The surface that this nanobody covered on its target, a bacterial PqqD family protein, was formed by helices, a neighbouring stretch of strand and their loops, with acidic side chains scattered among hydrophobic ones. All structures and effects on binding described here were computed, not measured in a laboratory.

Target sequence: MKPVIDLNAVCEKSPDVIAREIEDEILIVPLVAGIGDADDELYTLNETGQAIWQALDGRRTLNEVAALLAEEFDAPLDEVNTDVLGFTVELTGRGILVAKS

Starting nanobody: EVQLLESGGGEVQPGGSLRLSCAASGFTFSRSDMSWYRQAPGKQREWVSTISKFGSTKYAESVKGRFTISRDNAKNTLYLQMSSLRAEDTAVYYCARRINFVRPVADYDDNFVWGQGTLVTVKP

Predicted complex (target, then binder):
Amino acid sequence: MKPVIDLNAVCEKSPDVIAREIEDEILIVPLVAGIGDADDELYTLNETGQAIWQALDGRRTLNEVAALLAEEFDAPLDEVNTDVLGFTVELTGRGILVAKS
Amino acid sequence: EVQLLESGGGEVQPGGSLRLSCAASGFTFSRSDMSWYRQAPGKQREWVSTISKFGSTKYAESVKGRFTISRDNAKNTLYLQMSSLRAEDTAVYYCARRINFVRPVADYDDNFVWGQGTLVTVKP
């Protein structure tokens, strides 16, 4: 059964990646084969993706993550919800994030 | 068509100030992360500063405390306020839009749309 990613989901960073902060980037380094689109690829996040990545703790729902970010940055909640969901769907599709049950 | 048009460059004395602008069109500016990069003659293009769509900011260590990035979403305009300018700040400054949340490093440059640049010269 494929997990459905919606705003009620809880997601965590895969234990099979590491993240390195280098100046203006977060580098995501897969530790095992099968993560990402191709083996041996490294990934970077844009600044919006970095903010979402840092807010994901494996405990909050995507709703709660979006509410935190919207309040912190005084941003429209609907826009933040869309961004958090899009980010999470994209990264779970690559195995960089993992949905919890 | 996405367009980024930088302006505000010029010649300035050391210790002086300039404000760069970047007029954006062809995309939803308020939903885009925006950056400034610069390239001195004979050097690689280097990152200067970024402002996310959420308003968070980051700066290269070489400019921290001297440069301020900001945005005006109502005017679709990105700004860089530069103060305490030094000779090493001489460069062509580029406005850039980063397109996707995540990209393979091999495709890094493909994730950007760039402006034409504006020249800043800090005279000795």
């Amino acid at each position: 059964m494929k997990p459905v990613i919606d705003l009620n989901a809880v997601c965590e960073k895969s234990p099979d990646v590491i993240a390195r902060e280098i100046e203006d980037e977060i580098l995501i380094v897969p530790l095992v084969a099968g993560i990402g689109d191709a083996d041996d690829e490294l990934y970077t996040l844009n600044e919006t993706g970095q903010a979402i990545w840092q807010a994901l703790d494996g405990r909050r729902t995507l709703n709660e993550v979006a509410a935190l970010l919207a309040e912190e940055f005084d941003a429209p909640l609907d826009e933040v919800n869309t961004d958090v969901l899009g980010f999470t769907v994209e990264l779970t599709g690559r195995g960089i994030l993992v949905a919890k049950s | 068509e996405v367009q980024l048009l930088e302006s505000g460059g010029g010649e300035v004395q050391p210790g002086g100030s300039l404000r760069l602008s970047c007029a954006a069109s062809g995309f939803t500016f308020s939903r885009s992360d925006m950056s400034w990069y610069r390239q001195a003659p004979g050097k690689q293009r280097e990152w200067v500063s970024t402002i996310s769509k959420f308003g968070s900011t980051k700066y290269a260590e070489s400019v921290k405390g001297r440069f301020t990035i900001s945005r005006d979403n109502a005017k679709n305009t990105l700004y860089l306020q530069m103060s305490s300018l030094r000779a090493e700040d001489t460069a062509v400054y580029y406005c850039a839009r980063r397109i996707n949340f995540v990209r393979p490093v091999a495709d890094y440059d493909d994730n950007f749309v760039w402006g034409q640049g504006t020249l800043v010269t800090v005279k000795p």

Residues are numbered sequentially along each chain, not by an antibody scheme. Each variant was made by swapping nanobody residues in the template, meaning the best design so far. The starting design, which served as the first template, could not be placed reliably on the target, so its contacts were unknown.

The first variant, R31G/R103K, removed an arginine from CDR1 and exchanged another in CDR3 for lysine. Binding held about steady, according to the model, and the template was kept. The pose remained uncertain, leaving no contacts to interpret.

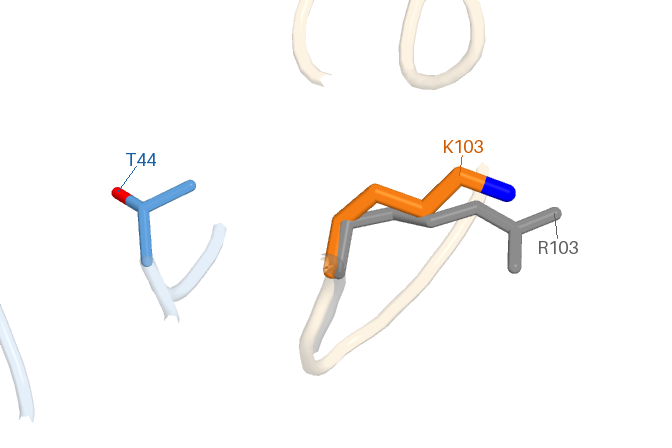
R103K near target T44, with the old side chain in gray, the new one in orange and the target in blue. Each close-up shows one of several predicted models, with close polar atoms joined by dashes; some don't hold up in repeat predictions, and the text doesn't count them.

Y108R put a positive charge in place of a CDR3 aromatic ring. In the prediction it looked like neither a better nor a worse binder than the template. Adding that charge did not settle the pose, despite the target's acidic surface.

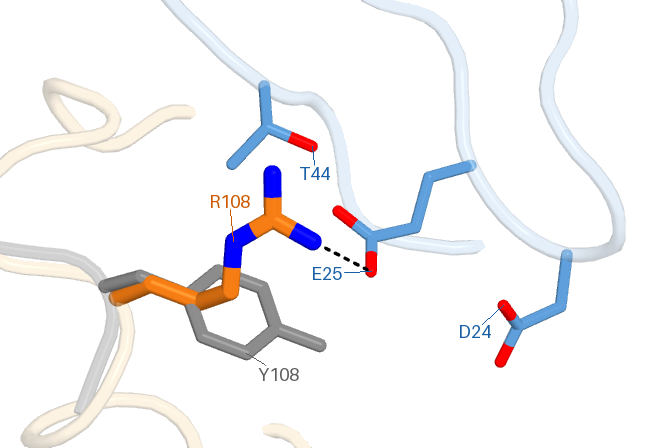
Y108R with target D24, E25 and T44.

N100I replaced a polar CDR3 amide with a branched hydrocarbon. The variant showed poorer predicted binding and was dropped. Isoleucine restricts the backbone more than asparagine does, which may have mattered, though no dependable pose was available to check this.

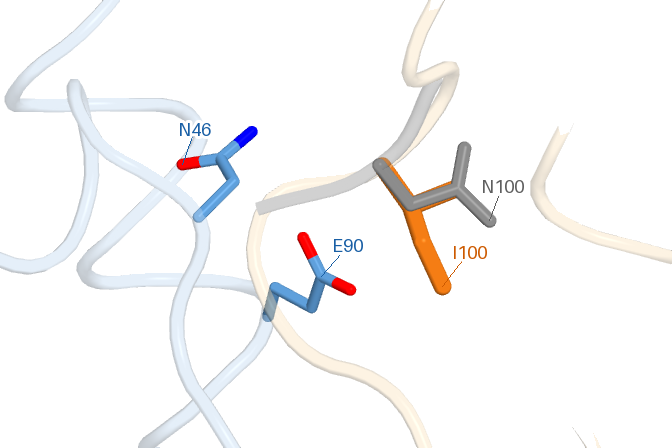
N100I with target N46 and E90.

D33W/T50E traded a CDR1 acid for a bulky ring and introduced an acid in CDR2. Modelled binding fell. With the pose unresolved, the loss could not be assigned to either swap, and neither was kept.

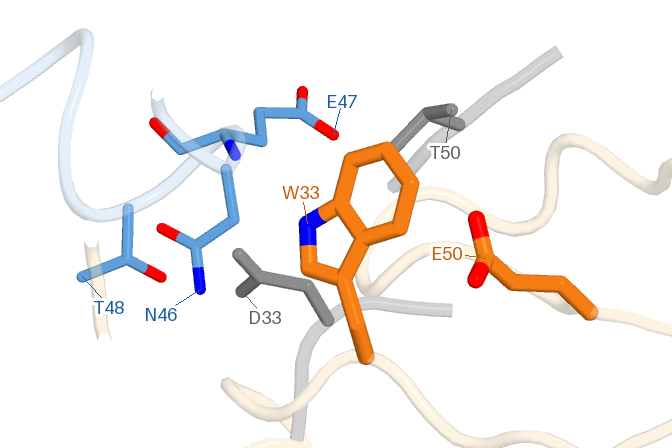
D33W/T50E with target N46, E47 and T48.

F54S reduced a CDR2 phenyl ring to a small polar group. The model saw a worse binder than the template, still without a clear placement. One possible reading was that this position needed hydrophobic bulk.

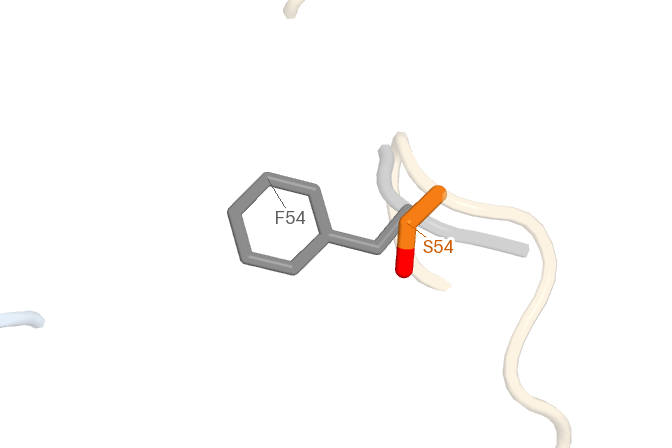
F54S, with the old binder laid onto the new pose and no target residue close enough to draw.

F101G/V105E removed one hydrophobic side chain from CDR3 and made another acidic. This variant showed weaker computed binding and was set aside. Lost hydrophobic surface, a looser loop or charge repulsion could each have contributed, but the uncertain pose could not distinguish them.

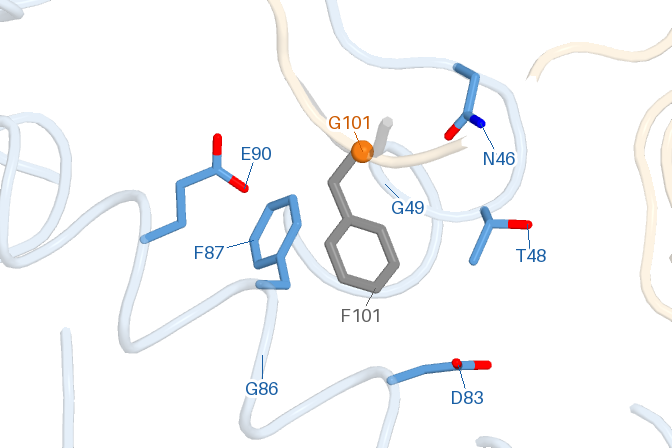
F101G with target residues including N46, T48, F87 and E90.

K58E/V102K reversed a charge in CDR2 and replaced a CDR3 valine with lysine. Binding dropped in the model, so the template stood. No trustworthy contacts showed which swap was responsible.

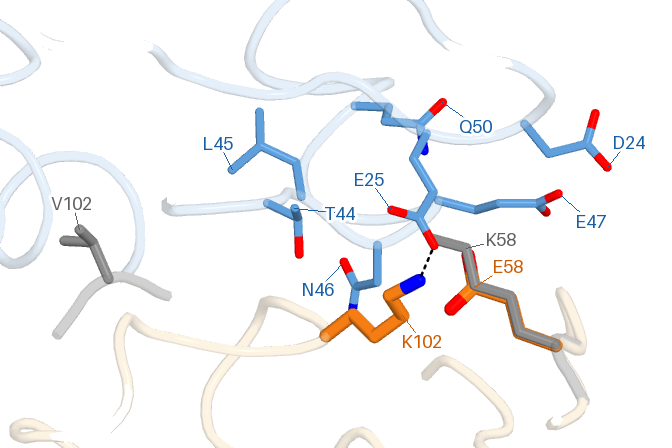
K58E/V102K, with the old binder laid onto the new pose, near target residues including E25, L45, E47 and Q50.

F101T exchanged the CDR3 phenylalanine for a smaller, partly polar residue. As a predicted binder it looked about equal to the template, and it was not adopted. Since neither design had a settled pose, the tie said little about the ring's value in a formed interface.

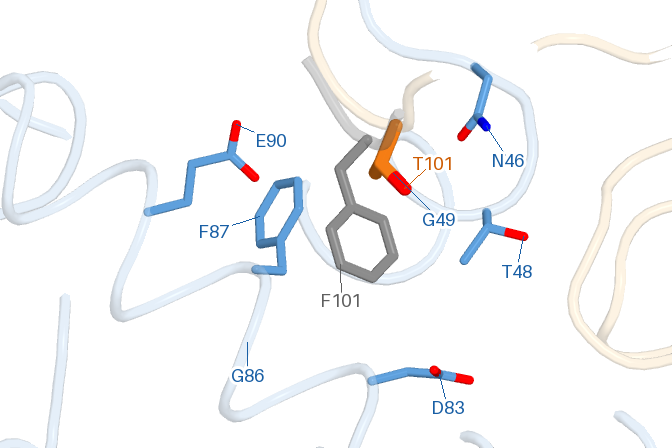
F101T with target residues including T48, D83, F87 and E90.

K53H replaced a CDR2 lysine with the shorter, mostly neutral histidine. The variant showed essentially unchanged predicted binding. Its placement was still ambiguous, and lysine stayed.

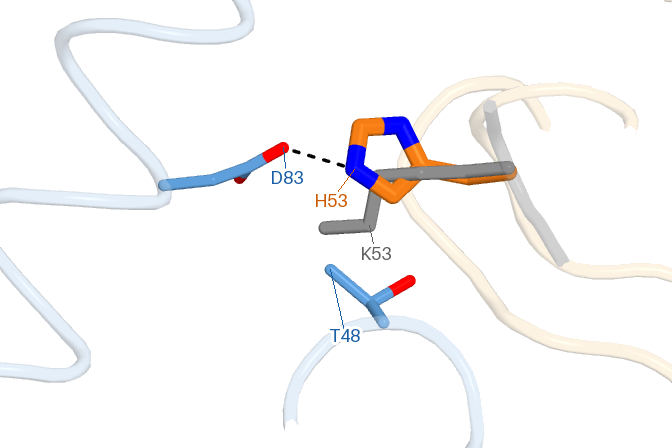
K53H with target T48 and D83.

R31G was then tried alone, stripping the side chain from that CDR1 position. Modelled binding stayed level, as it had when this swap accompanied R103K. No clear pose emerged, and arginine was retained.

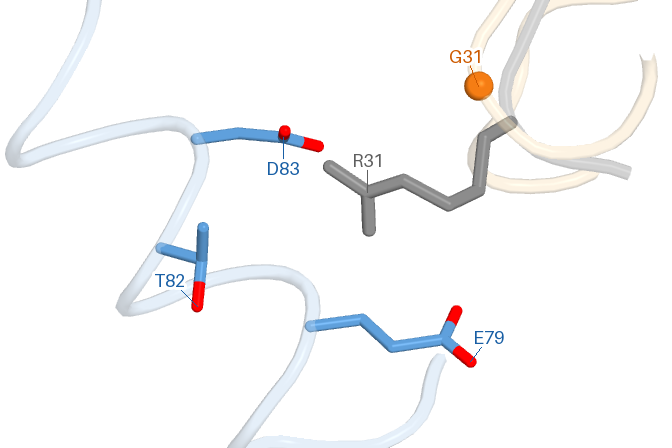
R31G with target E79, T82 and D83.

F54W enlarged the CDR2 phenyl ring, whose contacts were unknown, to an indole. The variant looked like a better binder in the prediction and became the template. The nanobody now took a well-defined pose, with W54 resting against target T48, I52, L69, F73, A75, V80 and D83 and hydrogen bonding to D83. Tryptophan probably suited this largely hydrophobic patch because it offered both a broad ring and an NH for the acid nearby. That would also fit the loss with serine.

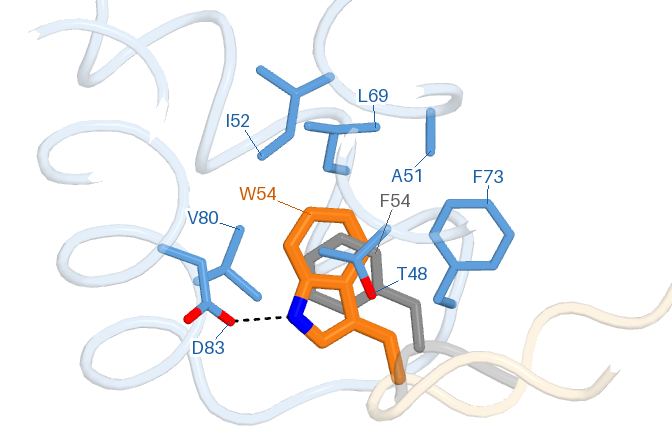
F54W with target residues including I52, L69, F73, V80 and D83.

S52Y/K58E changed two CDR2 residues that lay against target E47. The lysine also formed a salt bridge with E47 and a hydrogen bond to target Q50. This variant showed far poorer predicted binding, and the defined pose was lost. Glutamate may have repelled E47, or tyrosine may have crowded it. Both variants containing K58E had fared worse, but neither tested it alone.

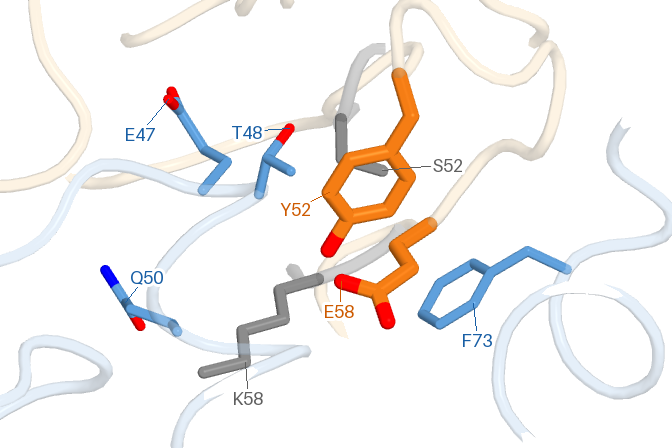
S52Y/K58E with target E47, T48, Q50 and F73.

D33L replaced a CDR1 aspartate that touched target E47 and T48, hydrogen bonding to the backbone of both and to the T48 side chain. Binding fell steeply in the model, and the nanobody no longer had a reliable placement. Leucine is similar in shape but its side chain cannot accept hydrogen bonds, so those bonds were probably an important anchor.

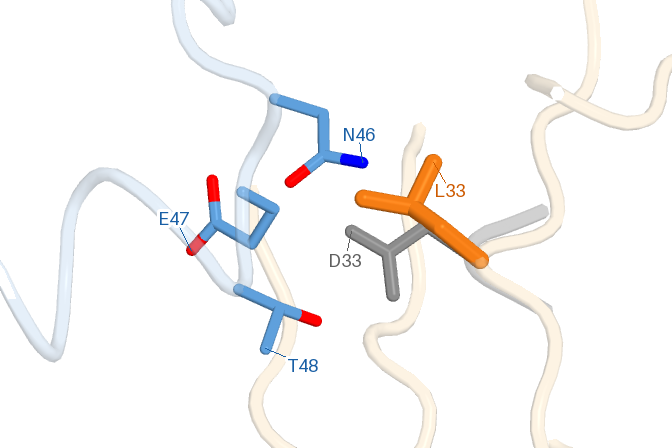
D33L with target N46, E47 and T48.

R103A shortened a CDR3 residue whose only contact was a backbone-to-backbone hydrogen bond with target T44. The model saw a better binder, which became the template. Alanine kept the same bond, so the contacts did not explain the gain. Shedding a long, flexible side chain with no partner on the target may have helped.

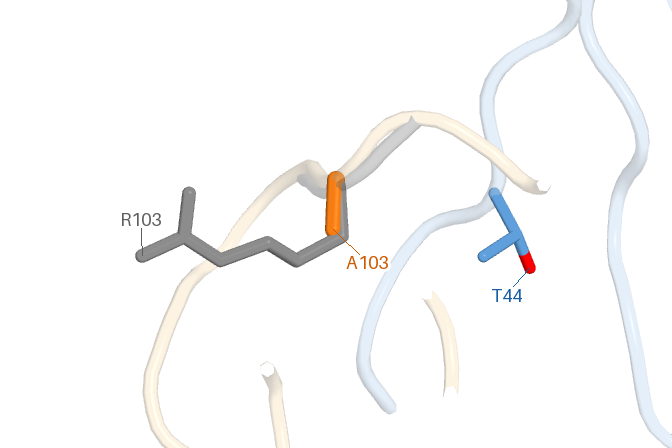
R103A with target T44.

R98S/I99V altered two neighbours in CDR3. R98 had formed a salt bridge with target E25, hydrogen bonded to target T44 and the L45 backbone, and leaned on target N46, which I99 only grazed. The variant showed better predicted binding, and both swaps were carried forward.

S98 hydrogen bonded to target N46, while V99 made no lasting contact. Elsewhere, nanobody V102 gained packing against target R94, and nanobody Y108 lost its hydrogen bond and packing with target E25. The loop may have settled into a better overall fit despite the lost salt bridge, although neither swap could be credited separately.

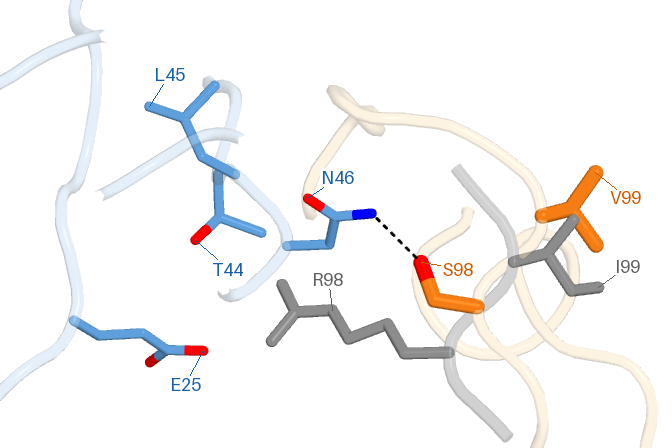
R98S/I99V with target E25, T44, L45 and N46.

N100G removed the side chain of a CDR3 residue that hydrogen bonded to target N46 through its own backbone. Computed binding held steady, and the template kept asparagine. Glycine preserved the bond. Together with the loss from isoleucine, this suggested that backbone geometry mattered more here than the amide.

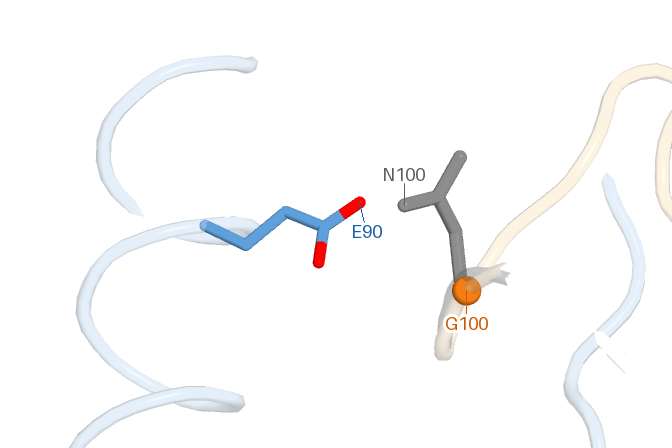
N100G with target E90.

W54F restored phenylalanine in CDR2, where tryptophan touched target T48, A51, I52, L69, F73, A75, V80 and D83. The variant looked like a worse binder than the template in the prediction, so tryptophan stayed. The smaller ring reached only target T48, F73 and V80 and lost the hydrogen bond to D83, although nanobody D33 gained packing on target E47. This supported the idea that the indole's size and NH suited the patch.

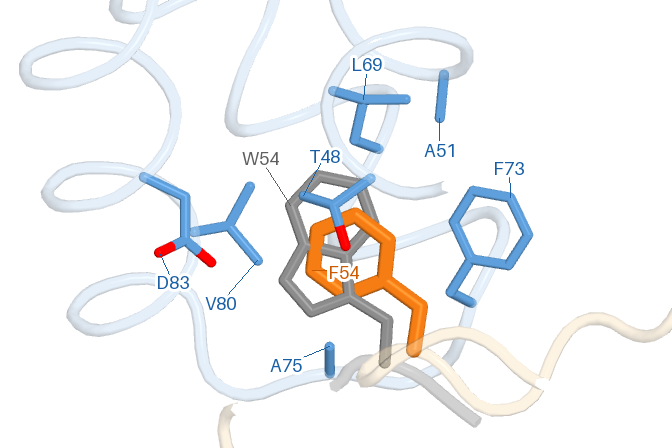
W54F with target residues including T48, L69, F73, V80 and D83.

V99I/Y108V restored isoleucine at a CDR3 position with no stable target contact and shrank a tyrosine that lay against target T44. The variant showed better predicted binding and became the template. I99 still had no steady partner, and V108 only brushed T44. The gains appeared elsewhere in the nanobody's loop: F101 packed against target E90, the V102 backbone hydrogen bonded to E90, and V105 packed against target T44. The pair perhaps let CDR3 sit more closely, but their separate roles were unresolved.

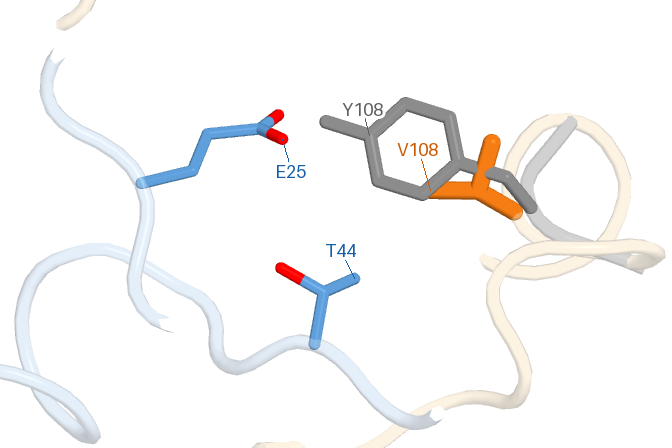
Y108V with target E25 and T44.

That variant was the best overall, with far better predicted binding than the start and a confidently modelled interface. Because position 99 had returned to isoleucine, its net swaps were F54W/R98S/R103A/Y108V.

Final nanobody: EVQLLESGGGEVQPGGSLRLSCAASGFTFSRSDMSWYRQAPGKQREWVSTISKWGSTKYAESVKGRFTISRDNAKNTLYLQMSSLRAEDTAVYYCARSINFVAPVADVDDNFVWGQGTLVTVKP

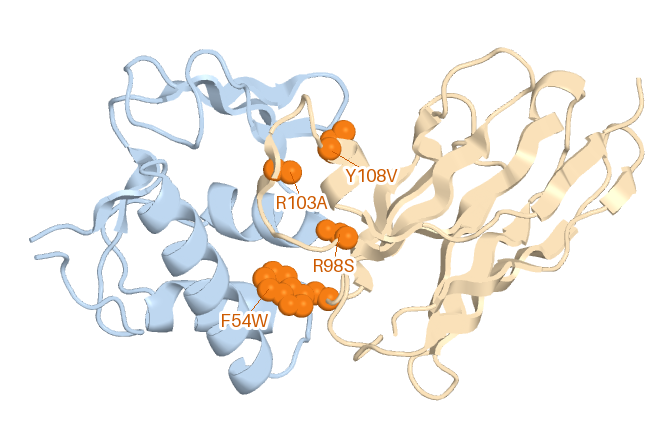
The whole final complex, with the target in pale blue, the binder in pale orange and the side chains that differ from the start as orange spheres.

Against this target, the predictions favored tryptophan at nanobody position 54, covering the hydrophobic patch around target I52, L69, F73 and V80 while bonding to D83. They also favored aspartate at position 33 to hold the backbone of target E47 and T48. Around these anchors, nanobody R31, K53 and K58 paired with target E79, D83 and E47, though swaps at 31 and 53 had made little difference before the pose was defined.

In CDR3, the favored loop ran along target L42 to N46, making backbone hydrogen bonds from nanobody F101, A103 and V105, with hydrophobic packing from F101, V102, P104 and V105. Alanine was preferred to arginine at 103, and smaller residues at 98 and 108 belonged to favorable pairs of swaps. The predictions argued against shrinking position 54, putting leucine at 33 or placing isoleucine at 100. They also disfavored paired swaps that combined bulk at 33 or 52 with a new acid near target E47, or that put a charge at 102 or 105.